Our target was the BRCT domain of DNA ligase from Wolinella succinogenes.

Target sequence: PQDSPIAGKSFVITGTLSAPREHFVELLTSLGAKVVSSVSKKSDFLLYGESAGSKLEKARELGVRCVNEEELGEILES

Starting antibody Fv, numbered sequentially along each chain (H: heavy, L: light; target residues unprefixed): VH: EVQLVESGGGLVQPGGSLRLSCAASGFTSRAYEMVWVRQAPGKGLEWVAFIKSYNGKKYYADTMKGRFTISRDNSKNTLYLQMNSLRAEDTAVYYCTRLHVGLLHRVVWGQGTLVTVSS VL: DIQMTQSPSSLSASVGDRVTITCSASSSYNYFYWYQQKPGKSPKPWIYRATNLASGVPSRFSGSGSGTDFTLTISSLQPEDFATYYCQHPGMESYTFGQGTKVEIK

Computed backbone of the complex, before any changes:
């Protein structure tokens, strides 16, 4: 079991990030999170980059917490 | 304030050992990837070893050939580098660094500690 | 490990010149960092995620590139820009730096 701040949390990844999606999938899963393909009200986070499109809008409508890379870094420090 | 302070450097003979320490303050070191980077006199930066945030997985540059061990004591907020079987080419300033994905402005470097390997 | 090739290894230019430093990675990645280091000092963050200037970095600096080829540009070189610049590619299992480019002012 991981004791990271995101252990057990689910993430959706969307948009263009600073590194390939695989890098972020590996980062998140190494810290105990899961990456899922679709936004739902059960999703804990949406990690978004540039041109995030409809998944970002849907996440906001569903009240899913939306974070960019800088905000993800802040969460990991907490 | 965020600070990294390295210690433990010095003069050592070839084949000897040293343990470097990096005391972290102002932040929780286990939340970050912590890295040892060295710089030989007049040369460029070379990563030595790093330890992942939280899960503590360790990685080493190929050139260390199993001679160096990175570790972290979370209760003391301190990073270590155990260096064994030292060679003249290991002479360098050793820096401790704090890294974070996507946030270069959160990068912190210590002042460095000099290791000199000479007969 | 990712291989990083930085060019040139050194250059000498006049105040006001446009200076370009390049860095090539052995694999495609948009995750690129630049550092500035002055003699006797620890490296300073300079450009993150290829194009974003770190806090306090003058606007005459810019970063560009994607995939495997990245560029740091100084549009009008100033005396305080004397330093060695390093590119860095943090990988999943490595933290490779380029060899460095020493910039000297004539």

Every structure and binding outcome here was predicted by modelling the complex, not measured.

## Mutant 1: H:103 and L:49

We began with valine in place of H:Leu103, which rested against Glu70, and proline in place of L:Arg49, which lay against Ser18. In terms of predicted binding, the pair left the binder on par with its parent, the starting design, which stayed. The pose shifted: valine met Phe24 and Glu69, while proline made no lasting contact. New packing by H:Val101 and H:Leu104 may have offset the losses.

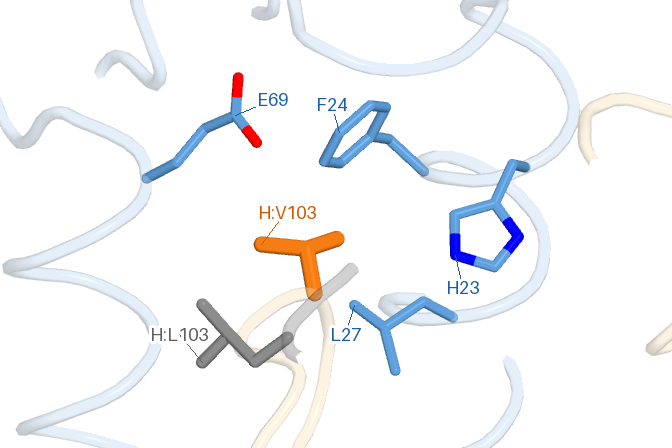
Valine in place of H:Leu103 near His23, Phe24, Leu27 and Glu69, with the old side chain gray, the new one orange and target residues blue. Only one of the repeated predictions is pictured each time, with dashes for its possible hydrogen bonds; the text counts only contacts that most of the models share.

## Mutant 2: H:106

Next came glutamine in place of H:Arg106, which formed salt bridges with Glu74 and Glu77. The predicted call was reduced binding, so the parent stayed. The mutant had no reliable pose to inspect, but neutral glutamine cannot form salt bridges, and this early interface probably depended on them.

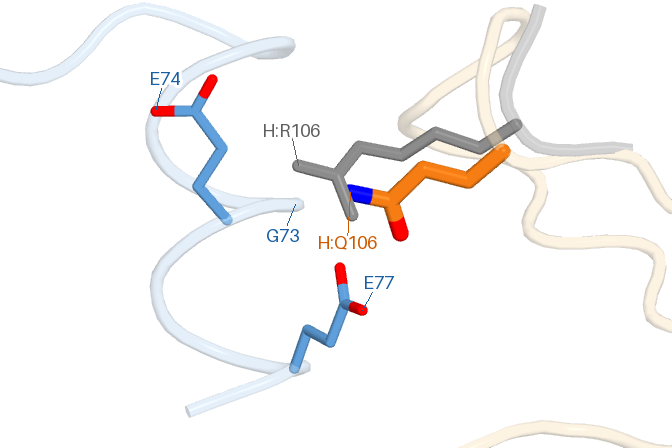
Glutamine in place of H:Arg106, laid onto the parent's pose beside Gly73, Glu74 and Glu77.

## Mutant 3: L:29 and L:31

Here we had glycine in place of L:Tyr29, which contacted Ala19 and Pro20, and threonine in place of L:Tyr31, which contacted Ser18 and Ala19. Applied to the parent, the pair was computed to be about neutral for binding and was not kept. Glycine held no steady contact, and threonine met His23 in a shifted pose. Heavy-chain CDR3 gained packing on Phe24, Glu70 and Leu76, perhaps compensating for the missing rings.

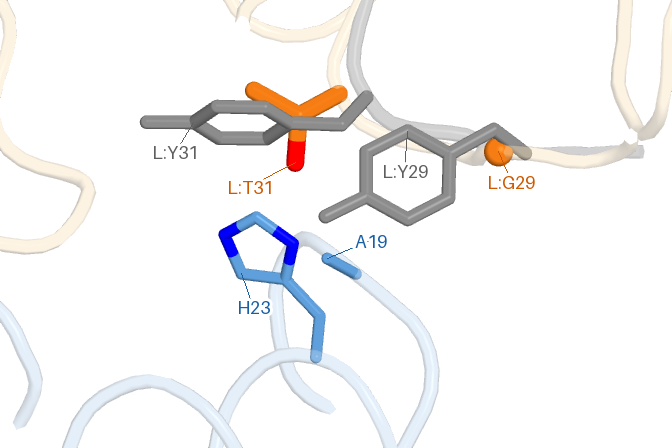
Glycine in place of L:Tyr29 and threonine in place of L:Tyr31, with Ala19 and His23.

## Mutant 4: H:102

This mutant carried aspartate in place of H:Gly102, which only grazed Glu69. Modelled with the target, it was seemingly a weaker binder, and the parent remained. No trustworthy pose emerged, though a negative charge so near Glu69 and Glu70 would plausibly be repelled.

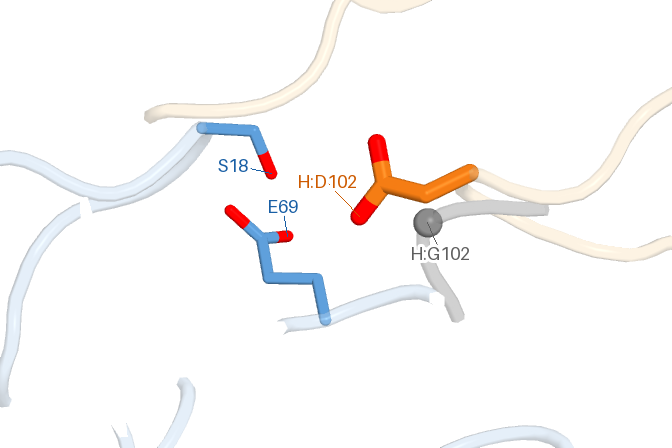
Aspartate in place of H:Gly102, laid onto the parent's pose near Ser18 and Glu69.

## Mutant 5: L:49

Then came lysine in place of L:Arg49, the residue lying against Ser18. For binding the target, the prediction put it level with the parent, which stayed. Lysine formed a salt bridge with Glu69, but the pose moved and H:Ala31 lost Glu77. The gain and loss may have cancelled, and exposed salt bridges often add little, since water already solvates both charges well.

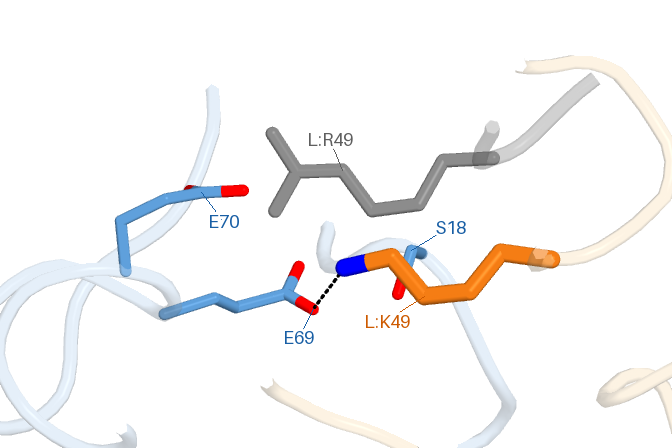
Lysine in place of L:Arg49, with Ser18, Glu69 and Glu70.

## Mutant 6: H:30

We looked at tyrosine in place of H:Arg30, a CDR1 residue that made a salt bridge with Asp3. The predicted call was greatly enhanced binding, and this mutant became the parent.

Tyrosine settled against Leu31. Meanwhile H:Tyr54 gave up its hydrogen bond to the Leu76 backbone and gained packing on Glu26, Leu27 and Ser30. Covering this partly hydrophobic helix face with aromatic rings was probably worth more than a salt bridge to the target's N-terminal tail.

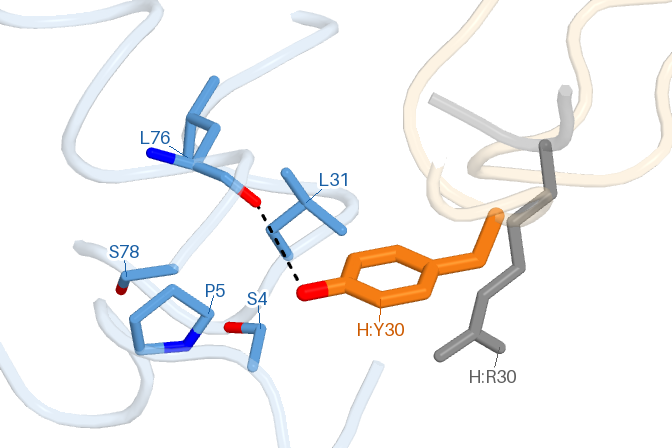
Tyrosine in place of H:Arg30, with Ser4, Pro5, Leu31, Leu76 and Ser78.

## Mutant 7: H:27 and L:29

This mutant combined threonine in place of H:Phe27, which had no regular target contact, with phenylalanine in place of L:Tyr29, which touched Pro20. Applied to the parent, the pair favored binding in the model, and both mutations were carried forward.

Threonine lay against Glu77, while phenylalanine had no steady partner. H:Tyr32 lost Glu77, but H:Thr28 hydrogen-bonded to the backbone of Ser78, and H:Ser29 and H:Tyr30 to that of Leu76. A closer fit of heavy-chain CDR1 to the target's C-terminus could explain the gain, although neither mutation was tested alone.

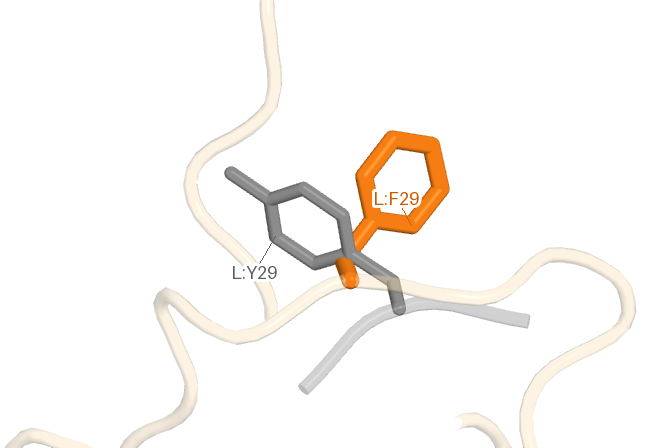
Phenylalanine in place of L:Tyr29, with no target residue close enough to be drawn.

## Mutant 8: H:54

Next was isoleucine in place of H:Tyr54, the CDR2 residue spanning Glu26, Leu27, Ser30 and Leu31. The modelled mutant appeared to be a much weaker binder, so the parent stayed. Isoleucine kept the other contacts but missed Leu31, and H:Thr28 and H:Ser29 lost their hydrogen bonds to the target's backbone. Hydrophobicity alone seemed insufficient without the ring's reach and flat face.

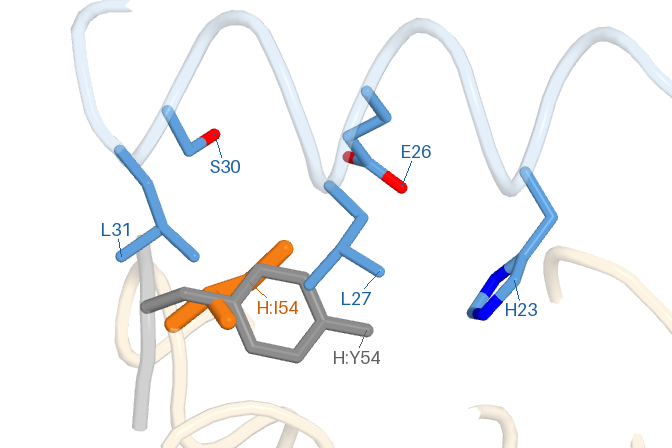
Isoleucine in place of H:Tyr54, with His23, Glu26, Leu27, Ser30 and Leu31.

## Mutant 9: H:103

Here we had serine in place of H:Leu103, which by now lay along Glu70, Gly73 and Glu77. In terms of predicted binding, this made the binder inferior to the parent, which remained. Serine merely brushed Ser18 and Glu69, and the hydrogen bonds from H:Thr28 and H:Ser29 disappeared. Since valine had been tolerated, albeit alongside another mutation, the position probably needed some nonpolar bulk against this helix.

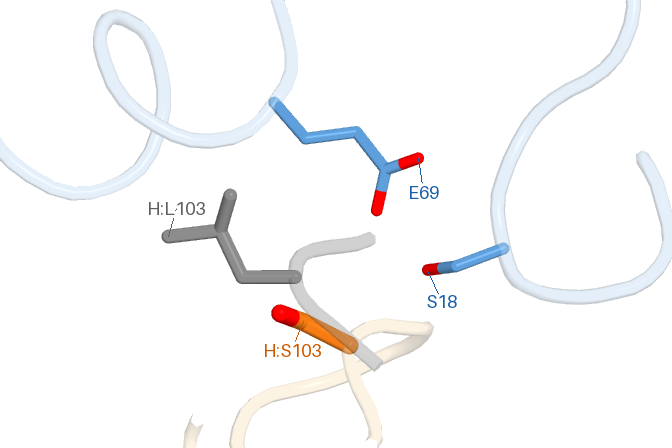
Serine in place of H:Leu103, with Ser18 and Glu69.

## Mutant 10: H:54

We then looked at serine in place of H:Tyr54, whose ring covered the helix from Glu26 to Leu31. The predicted call was sharply reduced binding, and the parent stayed. Serine reached only Glu26, forming a hydrogen bond there, while H:Thr28 and H:Ser29 again lost theirs. A small polar contact apparently could not replace the packing over Leu27, Ser30 and Leu31.

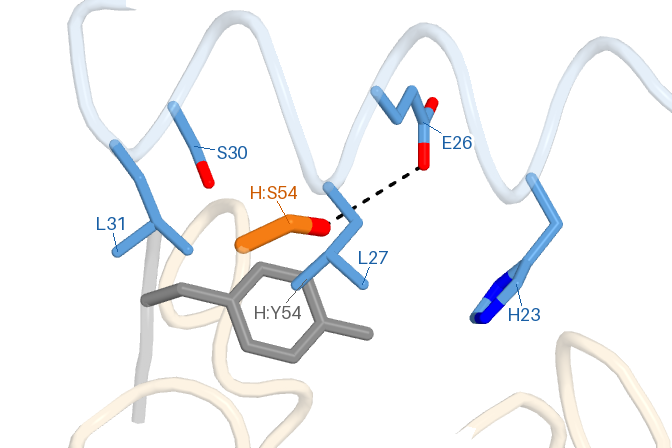
Serine in place of H:Tyr54, with His23, Glu26, Leu27, Ser30 and Leu31.

## Mutant 11: H:102

This mutant had serine in place of H:Gly102, which lightly touched Glu69, Glu70 and Gly73. Applied to the parent, the mutation was predicted to favor binding strongly, and the mutant became the new parent.

Serine hydrogen-bonded to the backbone at Glu69 and Gly73. A small, neutral hydroxyl probably anchored CDR3 to this acidic helix without the repulsion expected from aspartate. Elsewhere, H:Lys52 gained packing on Glu26, H:Tyr30 met Pro1, and H:Ser29 switched its hydrogen bond to Glu77. H:Thr28 lost its bond to Ser78, which suggested that the earlier CDR1 backbone bonds were not essential.

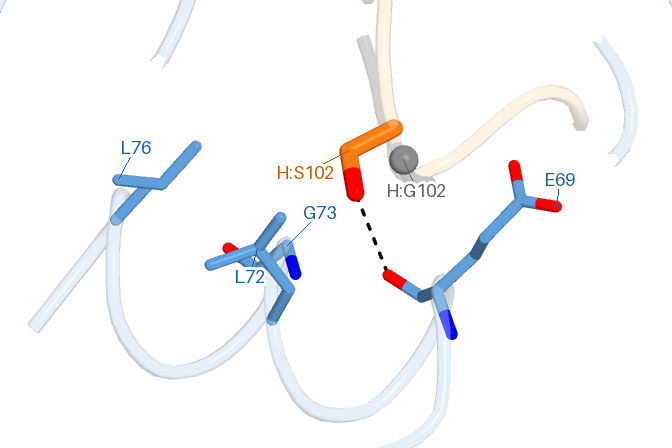
Serine in place of H:Gly102, with Glu69, Leu72, Gly73 and Leu76.

## Mutant 12: H:101

Next came isoleucine in place of H:Val101, which nestled against His23 and Leu27. Modelled in complex, the mutant looked a far weaker binder, and the parent was retained. Isoleucine touched the same residues, and H:Tyr54 even gained a hydrogen bond to Glu26. The contacts did not explain the drop, though the extra carbon may have crowded a snug site.

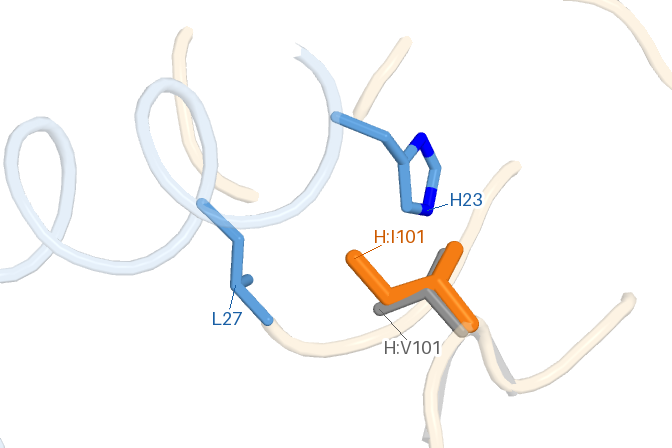
Isoleucine in place of H:Val101, with His23 and Leu27.

## Mutant 13: H:54

Here we had glutamine in place of H:Tyr54, which still rested on Glu26, Leu27, Ser30 and Leu31. For binding the target, it was predicted to be far inferior to the parent, which stayed. Glutamine reached Ser30 and Leu31 but missed Glu26 and Leu27, and H:Val101 lost His23, although H:Arg106 gained a salt bridge with Glu77. Like isoleucine and serine, glutamine covered only part of tyrosine's footprint, the likely weakness of all three.

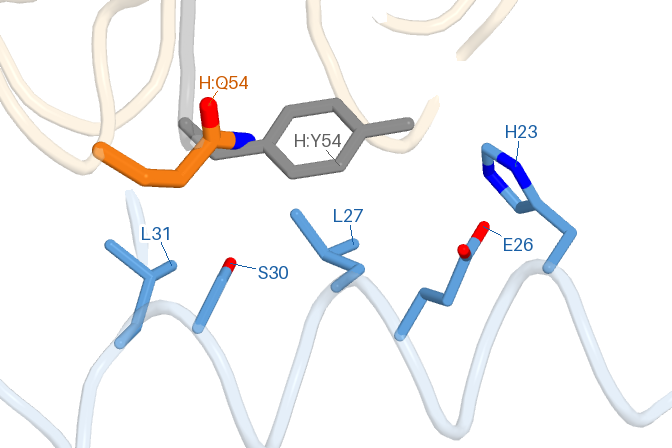
Glutamine in place of H:Tyr54, with His23, Glu26, Leu27, Ser30 and Leu31.

## Mutant 14: H:106

We looked at lysine in place of H:Arg106, which in this parent only skimmed Glu77. The predicted call was little change in binding, so arginine stayed. Lysine made no persistent contact. Unlike the earlier glutamine, it preserved the charge, and the original salt bridges were already gone, so there was probably little to lose.

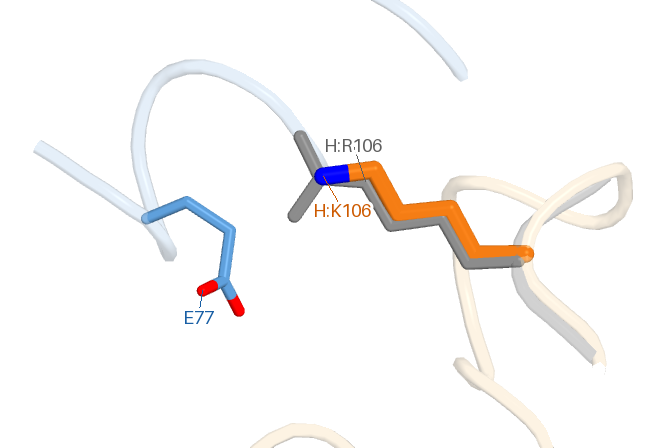
Lysine in place of H:Arg106, with Glu77.

## Mutant 15: L:29

This mutant carried leucine in place of L:Phe29, which now lay across Ser18, Ala19 and Pro20. Applied to the parent, the mutation heavily disfavored predicted binding and was not kept. Leucine found no stable contact, L:Asn30 lost its backbone hydrogen bond with Ser18, and H:Lys52 lost its packing on Glu26. The flat ring probably held light-chain CDR1 against the target's loop. That role seemed specific to this pose, since glycine had been tolerated in an early double mutant that sat differently.

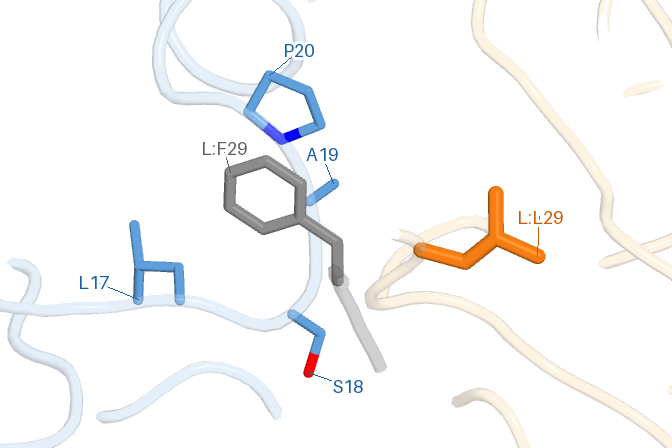
Leucine in place of L:Phe29, with Leu17, Ser18, Ala19 and Pro20.

## What the predictions favored

The best design overall was mutant 11, with a confidently modelled interface and far better predicted binding than the start. It carried threonine in place of H:Phe27, tyrosine in place of H:Arg30, serine in place of H:Gly102 and phenylalanine in place of L:Tyr29.

Final sequences: VH: EVQLVESGGGLVQPGGSLRLSCAASGTTSYAYEMVWVRQAPGKGLEWVAFIKSYNGKKYYADTMKGRFTISRDNSKNTLYLQMNSLRAEDTAVYYCTRLHVSLLHRVVWGQGTLVTVSS VL: DIQMTQSPSSLSASVGDRVTITCSASSSFNYFYWYQQKPGKSPKPWIYRATNLASGVPSRFSGSGSGTDFTLTISSLQPEDFATYYCQHPGMESYTFGQGTKVEIK

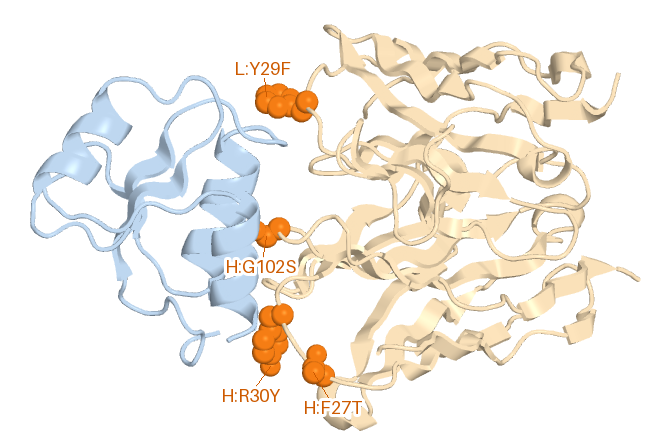
The whole final complex, with the target pale blue, the binder pale orange and side chains that differ from the start as orange spheres.

On the helix from Glu22 to Leu31, the predictions favored a broad aromatic ring at H:54 and a compact valine at H:101, with H:Lys52, H:Asn55 and H:Lys57 supplying charged and polar partners for Glu26. Tyrosine was preferred to arginine at H:30, where it ended up against Pro1.

On the acidic C-terminal helix, they favored a small hydroxyl at H:102 to bond with the backbone and nonpolar bulk at H:103, while H:Ser29 and H:His100 hydrogen-bonded to Glu77. At the loop from Ser18 to Pro20, the final pose favored a ring at L:29, beside backbone bonds from L:Asn30 and L:Tyr31.

The predictions argued against negative charge at H:102, extra bulk at H:101, a small polar residue at H:103, and losing the ring at H:54 or, in the final pose, L:29. Removing the charge at H:106 was also disfavored while it formed salt bridges. Overall, close packing and well-placed hydrogen bonds appeared to matter more to this target than additional salt bridges.